The target is a VOC family protein from an unclassified Shimia, possibly a single domain of it.

Target sequence: MALAALTNIITLSISVSDRHASAAWFEEKLGFTLRYHLDDVGWSELNTKTDGVILGMGEQAEPKPGNCVPVFGVEDMEAARSALEAANVRFDGPTQEIPEMVKLATFYDPDNNAFMLAQDLSSQ

Starting antibody Fv: VH: EVQLVESGGSVVQPGRALRLSCAASGITFSKYFMYWVRQAPGKGLEWLGVILFSGSKAYYADSVKGRFTISRDNSKNTLYLQMNSLRIEDTAVYYCAKAEDNPFNLYALLDVWGQGTTVTVSS VL: QSVLTQPRSVSGSPGQSVTISCTGTSSVLGGDSYVSWYQQHPGKAPKFMIYDNYKRASGVPDRFSGSKSGNTASLIISGLQAEDEADYYCSSDIKFGVLVFGGGTQLTVL

Predicted structure:
């Protein structure tokens, strides 16, 4: 019985040094297609070849190898976080919100692998 | 070495405008949120605002909203503060600062500061 | 007038420990909120010291530590040295795009 109500979308998030160059690289090498660039927050998304799986790219000056974090979609961040915390799931700080864009929260499994929850706040 | 250098501070009369600059070096400037913080003589630090990576969006403290505008030119590695309708209480040292490099951490971790530029508003 | 309240001053002797408090309401410092600490010597820019309540910034001596319990964050300085004499500010992001600083605490090393 699932404690958190996840959507059917997963984003594989990575940090890259140049999102536009990386988007072109993935388009050329793996046939991914651009969803969008959000240059204000340094975020880009590509459609992968797998339904329901998105590649997300956050821009960082010096990205480190092995930086991929799975991001699970939720419709209600507060409900999902509360249910997981009641079950002693450890989170990294408060839920972060970029108004009208997204709510984000990082949590850990028992081996300290990092995962995120994301609630889409864009109503377009 | 990461450096931020403010300039443009001067003595001006109330009601006038002034533009401050902050030149950045040693970083890929466009990959950082940039901040303005001021400190009135003998007072504490006051956050003024933040501008996001591309410069198309900025957020302001209530004390300066509508009078101050933050902008950036990523091709020149330069942050700006346009101050309009200056008041005596805007007299302060003005600092620019950058956030730590982390695209998934939205906290204002101001890890590098300039040395400040002084604005004096007096009649 | 800051939503983060700090004592105006604290003092200690070389080699002793001092604690600088930073208190807010539950909406500002409650729960999972994160606090940072900055040091400022006279005439100088602030220096980034502590983040995420307890993590030291690069190059900060381990005699500086931080904690948070309830609505109060603390900066603890052990083994006080003369160069620790400075003003100290706590800060917190109260929401996206809104940062607040405490009023500052003057540390005197006697």
């Amino acid at each position: 019985m699932a404690l958190a109500a996840l959507t059917n979308i997963i984003t594989l998030s990575i940090s890259v040094s140049d999102r536009h160059a990386s988007a072109a690289w993935f388009e050329e090498k793996l046939g991914f297609t651009l969803r969008y660039h959000l240059d204000d927050v340094g975020w880009s998304e590509l459609n992968t070849k797998t339904d329901g799986v998105i590649l997300g790219m956050g821009e960082q000056a010096e990205p480190k190898p092995g930086n991929c974090v799975p991001v699970f979609g939720v419709e209600d961040m507060e409900a999902a976080r509360s249910a997981l915390e009641a079950a002693n799931v450890r989170f990294d700080g408060p839920t972060q919100e970029i108004p009208e864009m997204v709510k984000l929260a990082t949590f850990y499994d028992p081996d300290n692998n990092a995962f995120m929850l994301a609630q889409d706040l864009s109503s377009q | 070495e990461v450096q931020l250098v403010e300039s443009g501070g001067s003595v001006v009369q109330p009601g006038r405008a002034l533009r401050l600059s902050c030149a950045a070096s040693g970083i890929t400037f466009s990959k950082y949120f940039m901040y303005w913080v001021r400190q009135a003589p003998g007072k504490g630090l006051e956050w003024l605002g933040v501008i996001l990576f591309s410069g198309s969006k900025a957020y302001y403290a209530d004390s300066v909203k509508g009078r101050f505008t933050i902008s950036r030119d990523n091709s020149k590695n330069t942050l700006y503060l346009q101050m309009n309708s200056l008041r005596i209480e805007d007299t302060a040292v003005y600092y620019c600062a950058k956030a730590e490099d982390n695209p998934f951490n939205l906290y204002a971790l101001l890890d590098v500061w300039g040395q400040g530029t002084t604005v004096t508003v007096s009649s | 007038q800051s939503v983060l309240t700090q004592p105006r001053s604290v003092s200690g002797s070389p080699g002793q420990s001092v604690t600088i408090s930073c208190t807010g309401t539950s909406s500002v410092l409650g729960g999972d909120s994160y606090v940072s600490w900055y040091q400022q010597h006279p005439g100088k820019a602030p220096k980034f010291m502590i983040y995420d309540n307890y993590k030291r910034a690069s190059g900060v001596p381990d005699r500086f530590s931080g904690s948070k319990s309830g609505n109060t964050a603390s900066l603890i300085i052990s083994g006080l040295q003369a160069e620790d004499e400075a003003d100290y500010y706590c800060s917190s992001d109260i929401k996206f795009g809104v940062l607040v600083f405490g009023g500052g605490t003057q540390l005197t090393v006697l």

The site spans the target's acidic D39–V41 loop, the G58–E62 segment, the F91–P99 stretch, strand residues including W43, and a helix bearing R81 and E85. Antibody residues are marked HC (heavy chain) or LC (light chain) and numbered sequentially along each chain; unmarked residues are the target's.

All structures and outcomes here are computed, not measured. Each mutant is compared with the parent sequence, the best design so far, and its changes carry forward only where stated.

## Mutant 1

Q: HC D101 hydrogen-bonds to Q60 and A61, and LC F96 rests on E97, I98 and P99. True or false: HC D101->I with LC F96->N is predicted to outperform the parent sequence.

A: False, it should fall far short. No reliable pose emerges. Isoleucine lacks a hydrogen-bonding side chain and asparagine offers little nonpolar surface, so either could be responsible.

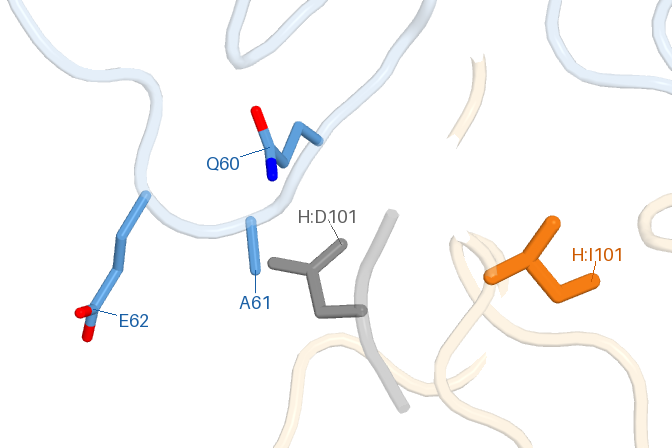
HC D101->I overlaid on the parent's pose near Q60, A61 and E62, with the old side chain gray, the new orange and the target blue. Here and below, any dashes link polar atoms that lie close in one sampled model; the text follows the consensus of the predictions, so the two can differ.

## Mutant 2

Q: HC K31 salt-bridges E59, HC F104 packs against W43, and LC Y34 hydrogen-bonds to D92. Do HC K31->W, HC F104->N and LC Y34->N tend to improve or spoil predicted binding?

A: They spoil it badly, and the model cannot place the antibody confidently. Giving up a charge pair and two aromatic contacts together is probably too costly.

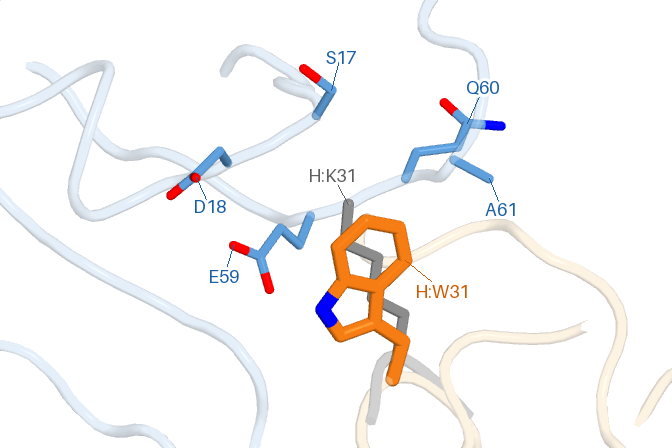
HC K31->W near S17, E59 and A61.

## Mutant 3

Q: HC L52 touches D40, HC F104 meets S13, I14 and W43, and LC F96 covers I98 and P99. Predict the consequence of HC L52->E, HC F104->Y and LC F96->L.

A: Probably much weaker engagement, with no dependable pose. Glutamate may repel D40, though the other changes could contribute.

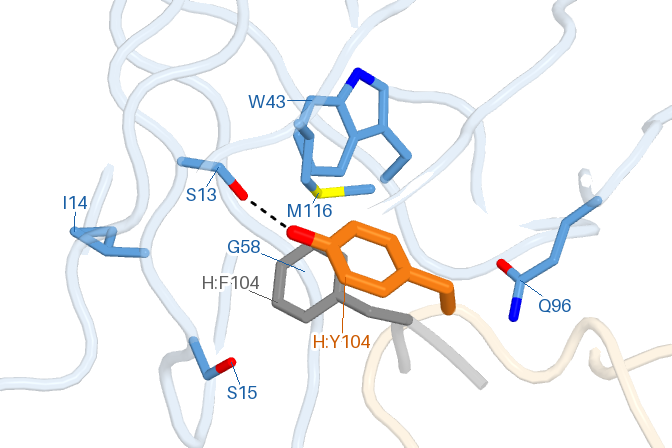
HC F104->Y near S13, I14 and W43.

## Mutant 4

Q: HC F53 lies along D40–G42, while HC N105 grazes Q96. Do HC F53->W and HC N105->D improve or worsen modelled binding?

A: Neither; the pair looks neutral. Tryptophan keeps the backbone hydrogen bond to D40 and trades V41 for E59, while aspartate makes no lasting contact. Extra ring area seems to add little.

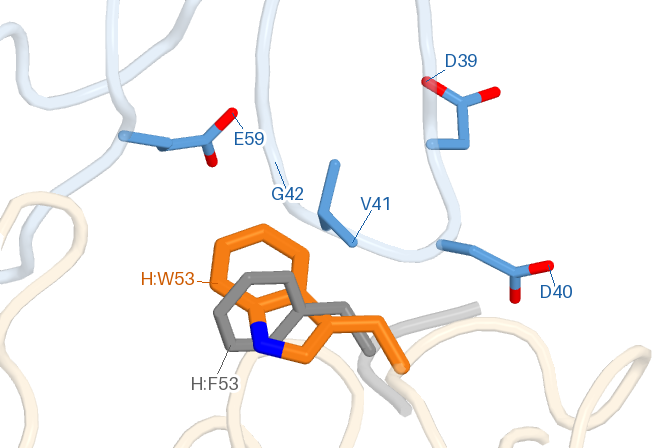
HC F53->W beside D40, G42 and E59.

## Mutant 5

Q: LC D32 salt-bridges R81 but sits near the like-charged E85. HC K57 skims D40, and LC D93 has no stable partner. Say what HC K57->M, LC D32->Y and LC D93->Q do to the interaction.

A: They are predicted to tighten it, and this becomes the parent sequence. Methionine packs against D40 and M101, tyrosine against E85 and G93, and glutamine hydrogen-bonds to Q96. Shedding two negative charges plausibly suits this acidic surface, but no change is isolated.

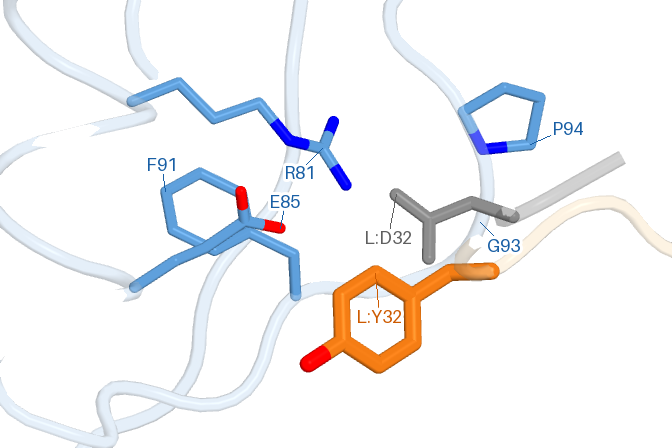
LC D32->Y near R81, E85 and G93.

## Mutant 6

Q: HC D101 hydrogen-bonds to the backbone of A61 and E62, and LC Y32 leans on E85 and G93. Is HC D101->L with LC Y32->G a predicted improvement?

A: No, a large regression, without a trustworthy pose. Leucine cannot replace the carboxylate's hydrogen bonds, and glycine removes the ring; either loss might explain it.

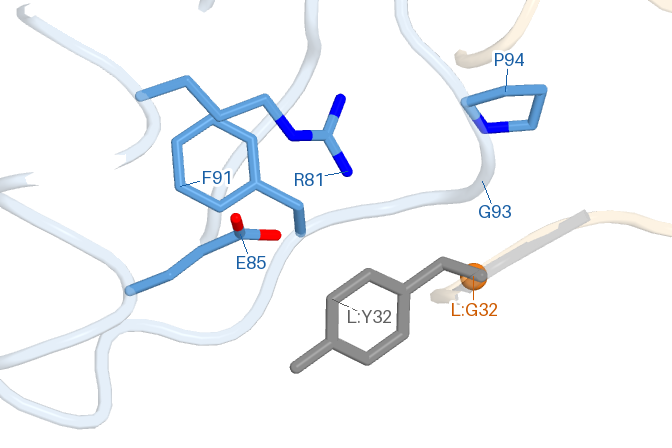
LC Y32->G overlaid on the parent's pose near R81, E85 and G93.

## Mutant 7

Q: HC L52 packs against D40, and LC F96 against I98 and P99. True or false: HC L52->M with LC F96->L would outperform the parent sequence.

A: False, it is expected to underperform. Methionine only brushes D40, leucine loses P99, and LC D52 ends up near the like-charged D92. Both original side chains appear to fit more snugly.

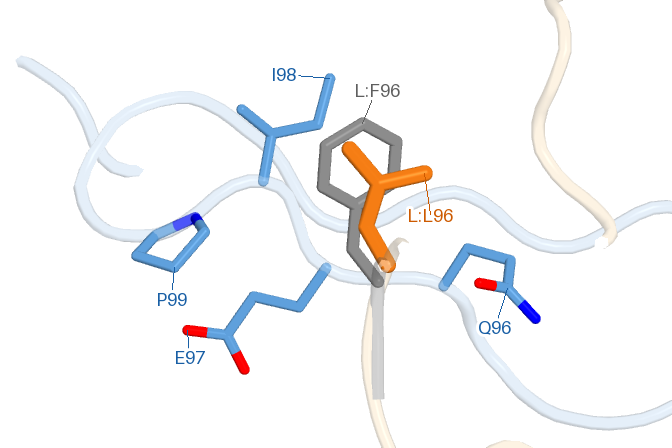
LC F96->L near I98 and P99.

## Mutant 8

Q: HC S54 and HC S56 both hydrogen-bond to D40, whereas LC Y54 has no regular contact. Do HC S54->A, HC S56->K and LC Y54->N tend to improve or spoil predicted binding?

A: They tend to improve it, giving a new parent sequence. Both HC positions hold D40 through their backbones, so the hydroxyls seem dispensable. Alanine adds packing, and lysine may complement the acidic loop, although no salt bridge appears. LC N54 makes no lasting contact.

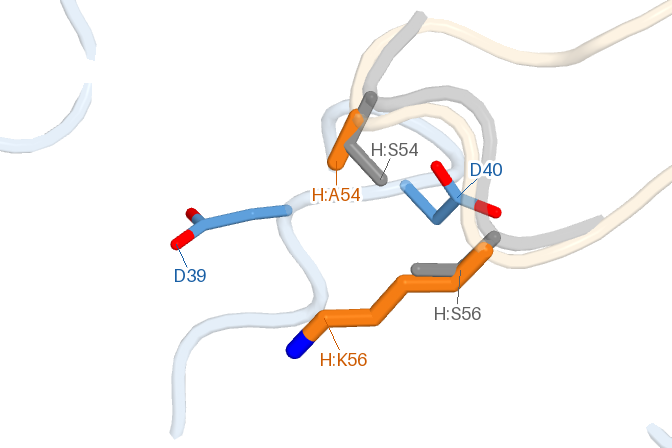
HC S54->A and HC S56->K beside D39 and D40.

## Mutant 9

Q: HC F53 covers D40–G42, and HC N102 lightly touches Q60. Predict the consequence of HC F53->R and HC N102->A.

A: Probably stronger engagement, and both changes enter the parent sequence. Arginine preserves the packing and the backbone bond to D40, and adds a hydrogen bond to E59's backbone. Its long, positive side chain plausibly suits these acidic neighbors. Alanine makes only glancing contacts, but may share the credit.

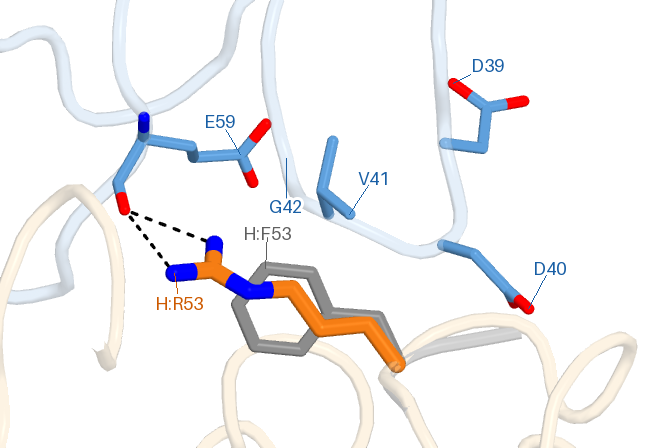
HC F53->R beside D40, V41, G42 and E59.

## Mutant 10

Q: HC G55 and HC K56 each make a backbone hydrogen bond to D40. Do HC G55->E and HC K56->R improve or worsen modelled binding?

A: They worsen it greatly. Both positions let go of the target, and HC L52 loses D40 too. HC R53 takes over the E59 salt bridge from HC K31 but nears the positive R19. Glutamate may distort a turn that needs glycine, or repel D40.

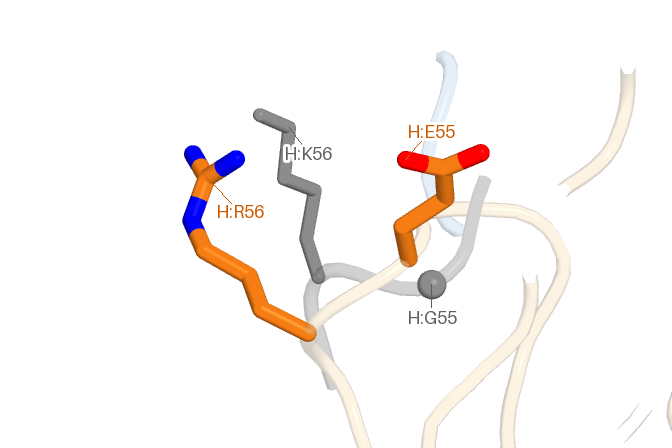
HC G55->E and HC K56->R, with the parent overlaid on the mutant's pose.

## Mutant 11

Q: HC A102 grazes E59 and Q60, and HC F104 packs against W43. Say what HC A102->L and HC F104->W do to the interaction.

A: They are predicted to loosen it. Tryptophan reaches S13 and M116 as well as W43, but leucine finds no partner and HC D101 loses its bond to E62. The added bulk may shift the loop, outweighing the new packing.

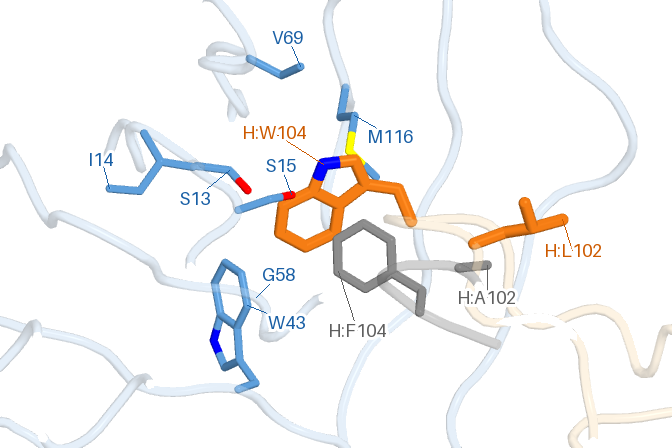
HC A102->L and HC F104->W near S13, W43 and M116, with the parent overlaid on the mutant's pose.

## Mutant 12

Q: HC F33 skims D40, HC G55 bonds to it, and LC Y32 now packs against R81, E85, G93 and P94 while hydrogen-bonding to E85. Are HC F33->H, HC G55->F and LC Y32->H together a predicted improvement?

A: No, a steep regression, and no convincing pose results. Phenylalanine may crowd the glycine turn, and histidine may be too short to replace tyrosine.

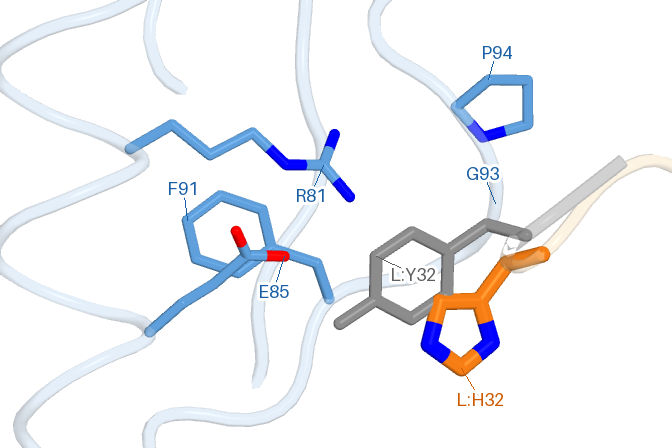
LC Y32->H overlaid on the parent's pose near R81, E85 and P94.

## Mutant 13

Q: HC Y32 just brushes A61, while LC Y32 spans R81 to P94 and hydrogen-bonds to E85. True or false: HC Y32->L with LC Y32->W would outperform the parent sequence.

A: False, it is expected to do far worse. Tryptophan keeps some packing but loses R81 and the E85 hydrogen bond. Leucine drops away from A61, as do the packing contacts of HC K31 and HC D101. Both edges of the interface seem to suffer.

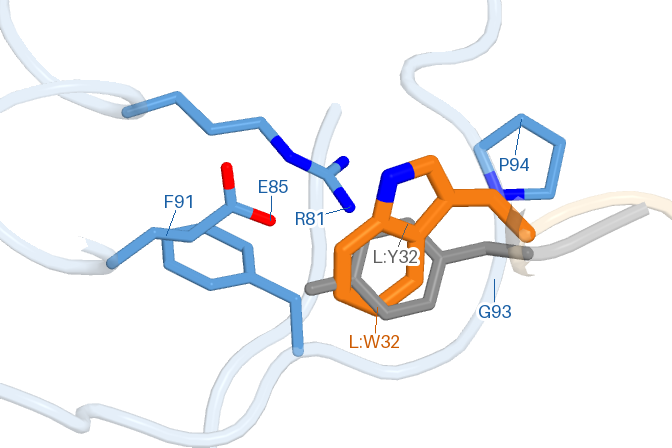
LC Y32->W near R81, E85, G93 and P94.

## Mutant 14

Q: HC S30 and LC L99 have no stable contacts, and HC Y32 grazes A61. Do HC S30->R, HC Y32->F and LC L99->A tend to improve or spoil predicted binding?

A: They seem to do neither. Arginine salt-bridges E59 while HC K31 stops doing so, apparently an even trade. Phenylalanine still grazes A61, and alanine stays uninvolved.

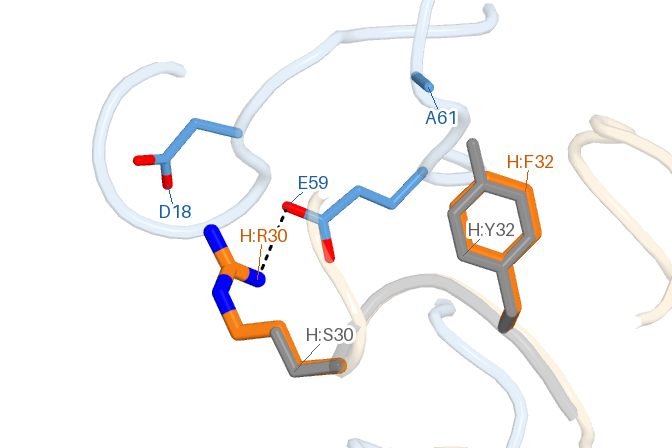
HC S30->R and HC Y32->F near D18, E59 and A61.

## Mutant 15

Q: HC L52 and HC G55 contact D40, and HC P103 rests on G58. Predict the consequence of HC L52->V, HC G55->D and HC P103->S.

A: Probably far weaker engagement; the pose becomes uncertain. This glycine replacement again accompanies a large drop, though valine's shorter reach or the loss of proline's rigidity could also matter.

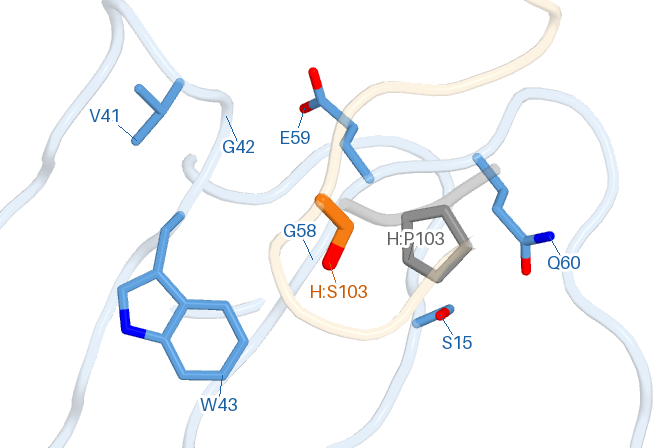
HC P103->S near W43, G58 and Q60.

## What the predictions favor

The best design is mutant 9, predicted to bind far better than the start. It carries HC F53->R, S54->A, S56->K, K57->M and N102->A, with LC D32->Y, Y54->N and D93->Q.

Final sequences: VH: EVQLVESGGSVVQPGRALRLSCAASGITFSKYFMYWVRQAPGKGLEWLGVILRAGKMAYYADSVKGRFTISRDNSKNTLYLQMNSLRIEDTAVYYCAKAEDAPFNLYALLDVWGQGTTVTVSS VL: QSVLTQPRSVSGSPGQSVTISCTGTSSVLGGYSYVSWYQQHPGKAPKFMIYDNNKRASGVPDRFSGSKSGNTASLIISGLQAEDEADYYCSSQIKFGVLVFGGGTQLTVL

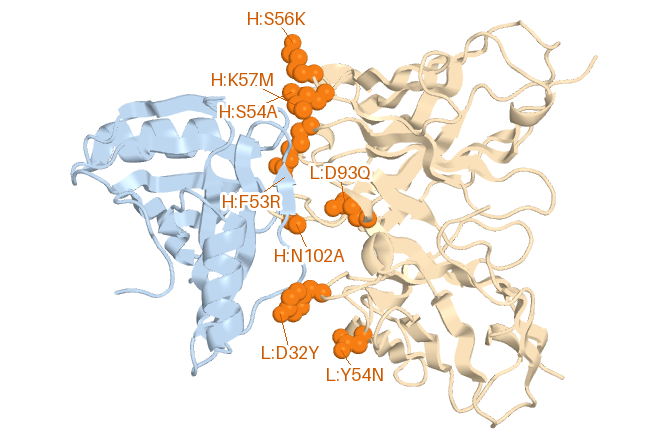
The final complex, with the target pale blue, the antibody pale orange and changed side chains as orange spheres.

Because every mutant combines changes, preferences at single positions remain inferences. The predictions favor gripping D40 with the backbone of HC 53–57, supported by leucine at HC 52, arginine at HC 53, alanine at HC 54 and glycine at HC 55. Around E59–E62, they favor one positive salt-bridge partner, such as HC K31, and the hydrogen-bonding aspartate at HC 101.

Aromatic side chains carry much of the rest: phenylalanine at HC 104 against W43 and at LC 96 against I98 and P99, and tyrosine at LC 32 and LC 34 for packing and hydrogen bonds to E85 and D92. HC L106 and HC Y107 add packing around Q96.

The predictions argue against new acidic residues facing D40, replacing HC G55, nonpolar residues at HC 101, extra bulk at HC 102 and HC 104 together, and shrinking the contacting aromatics.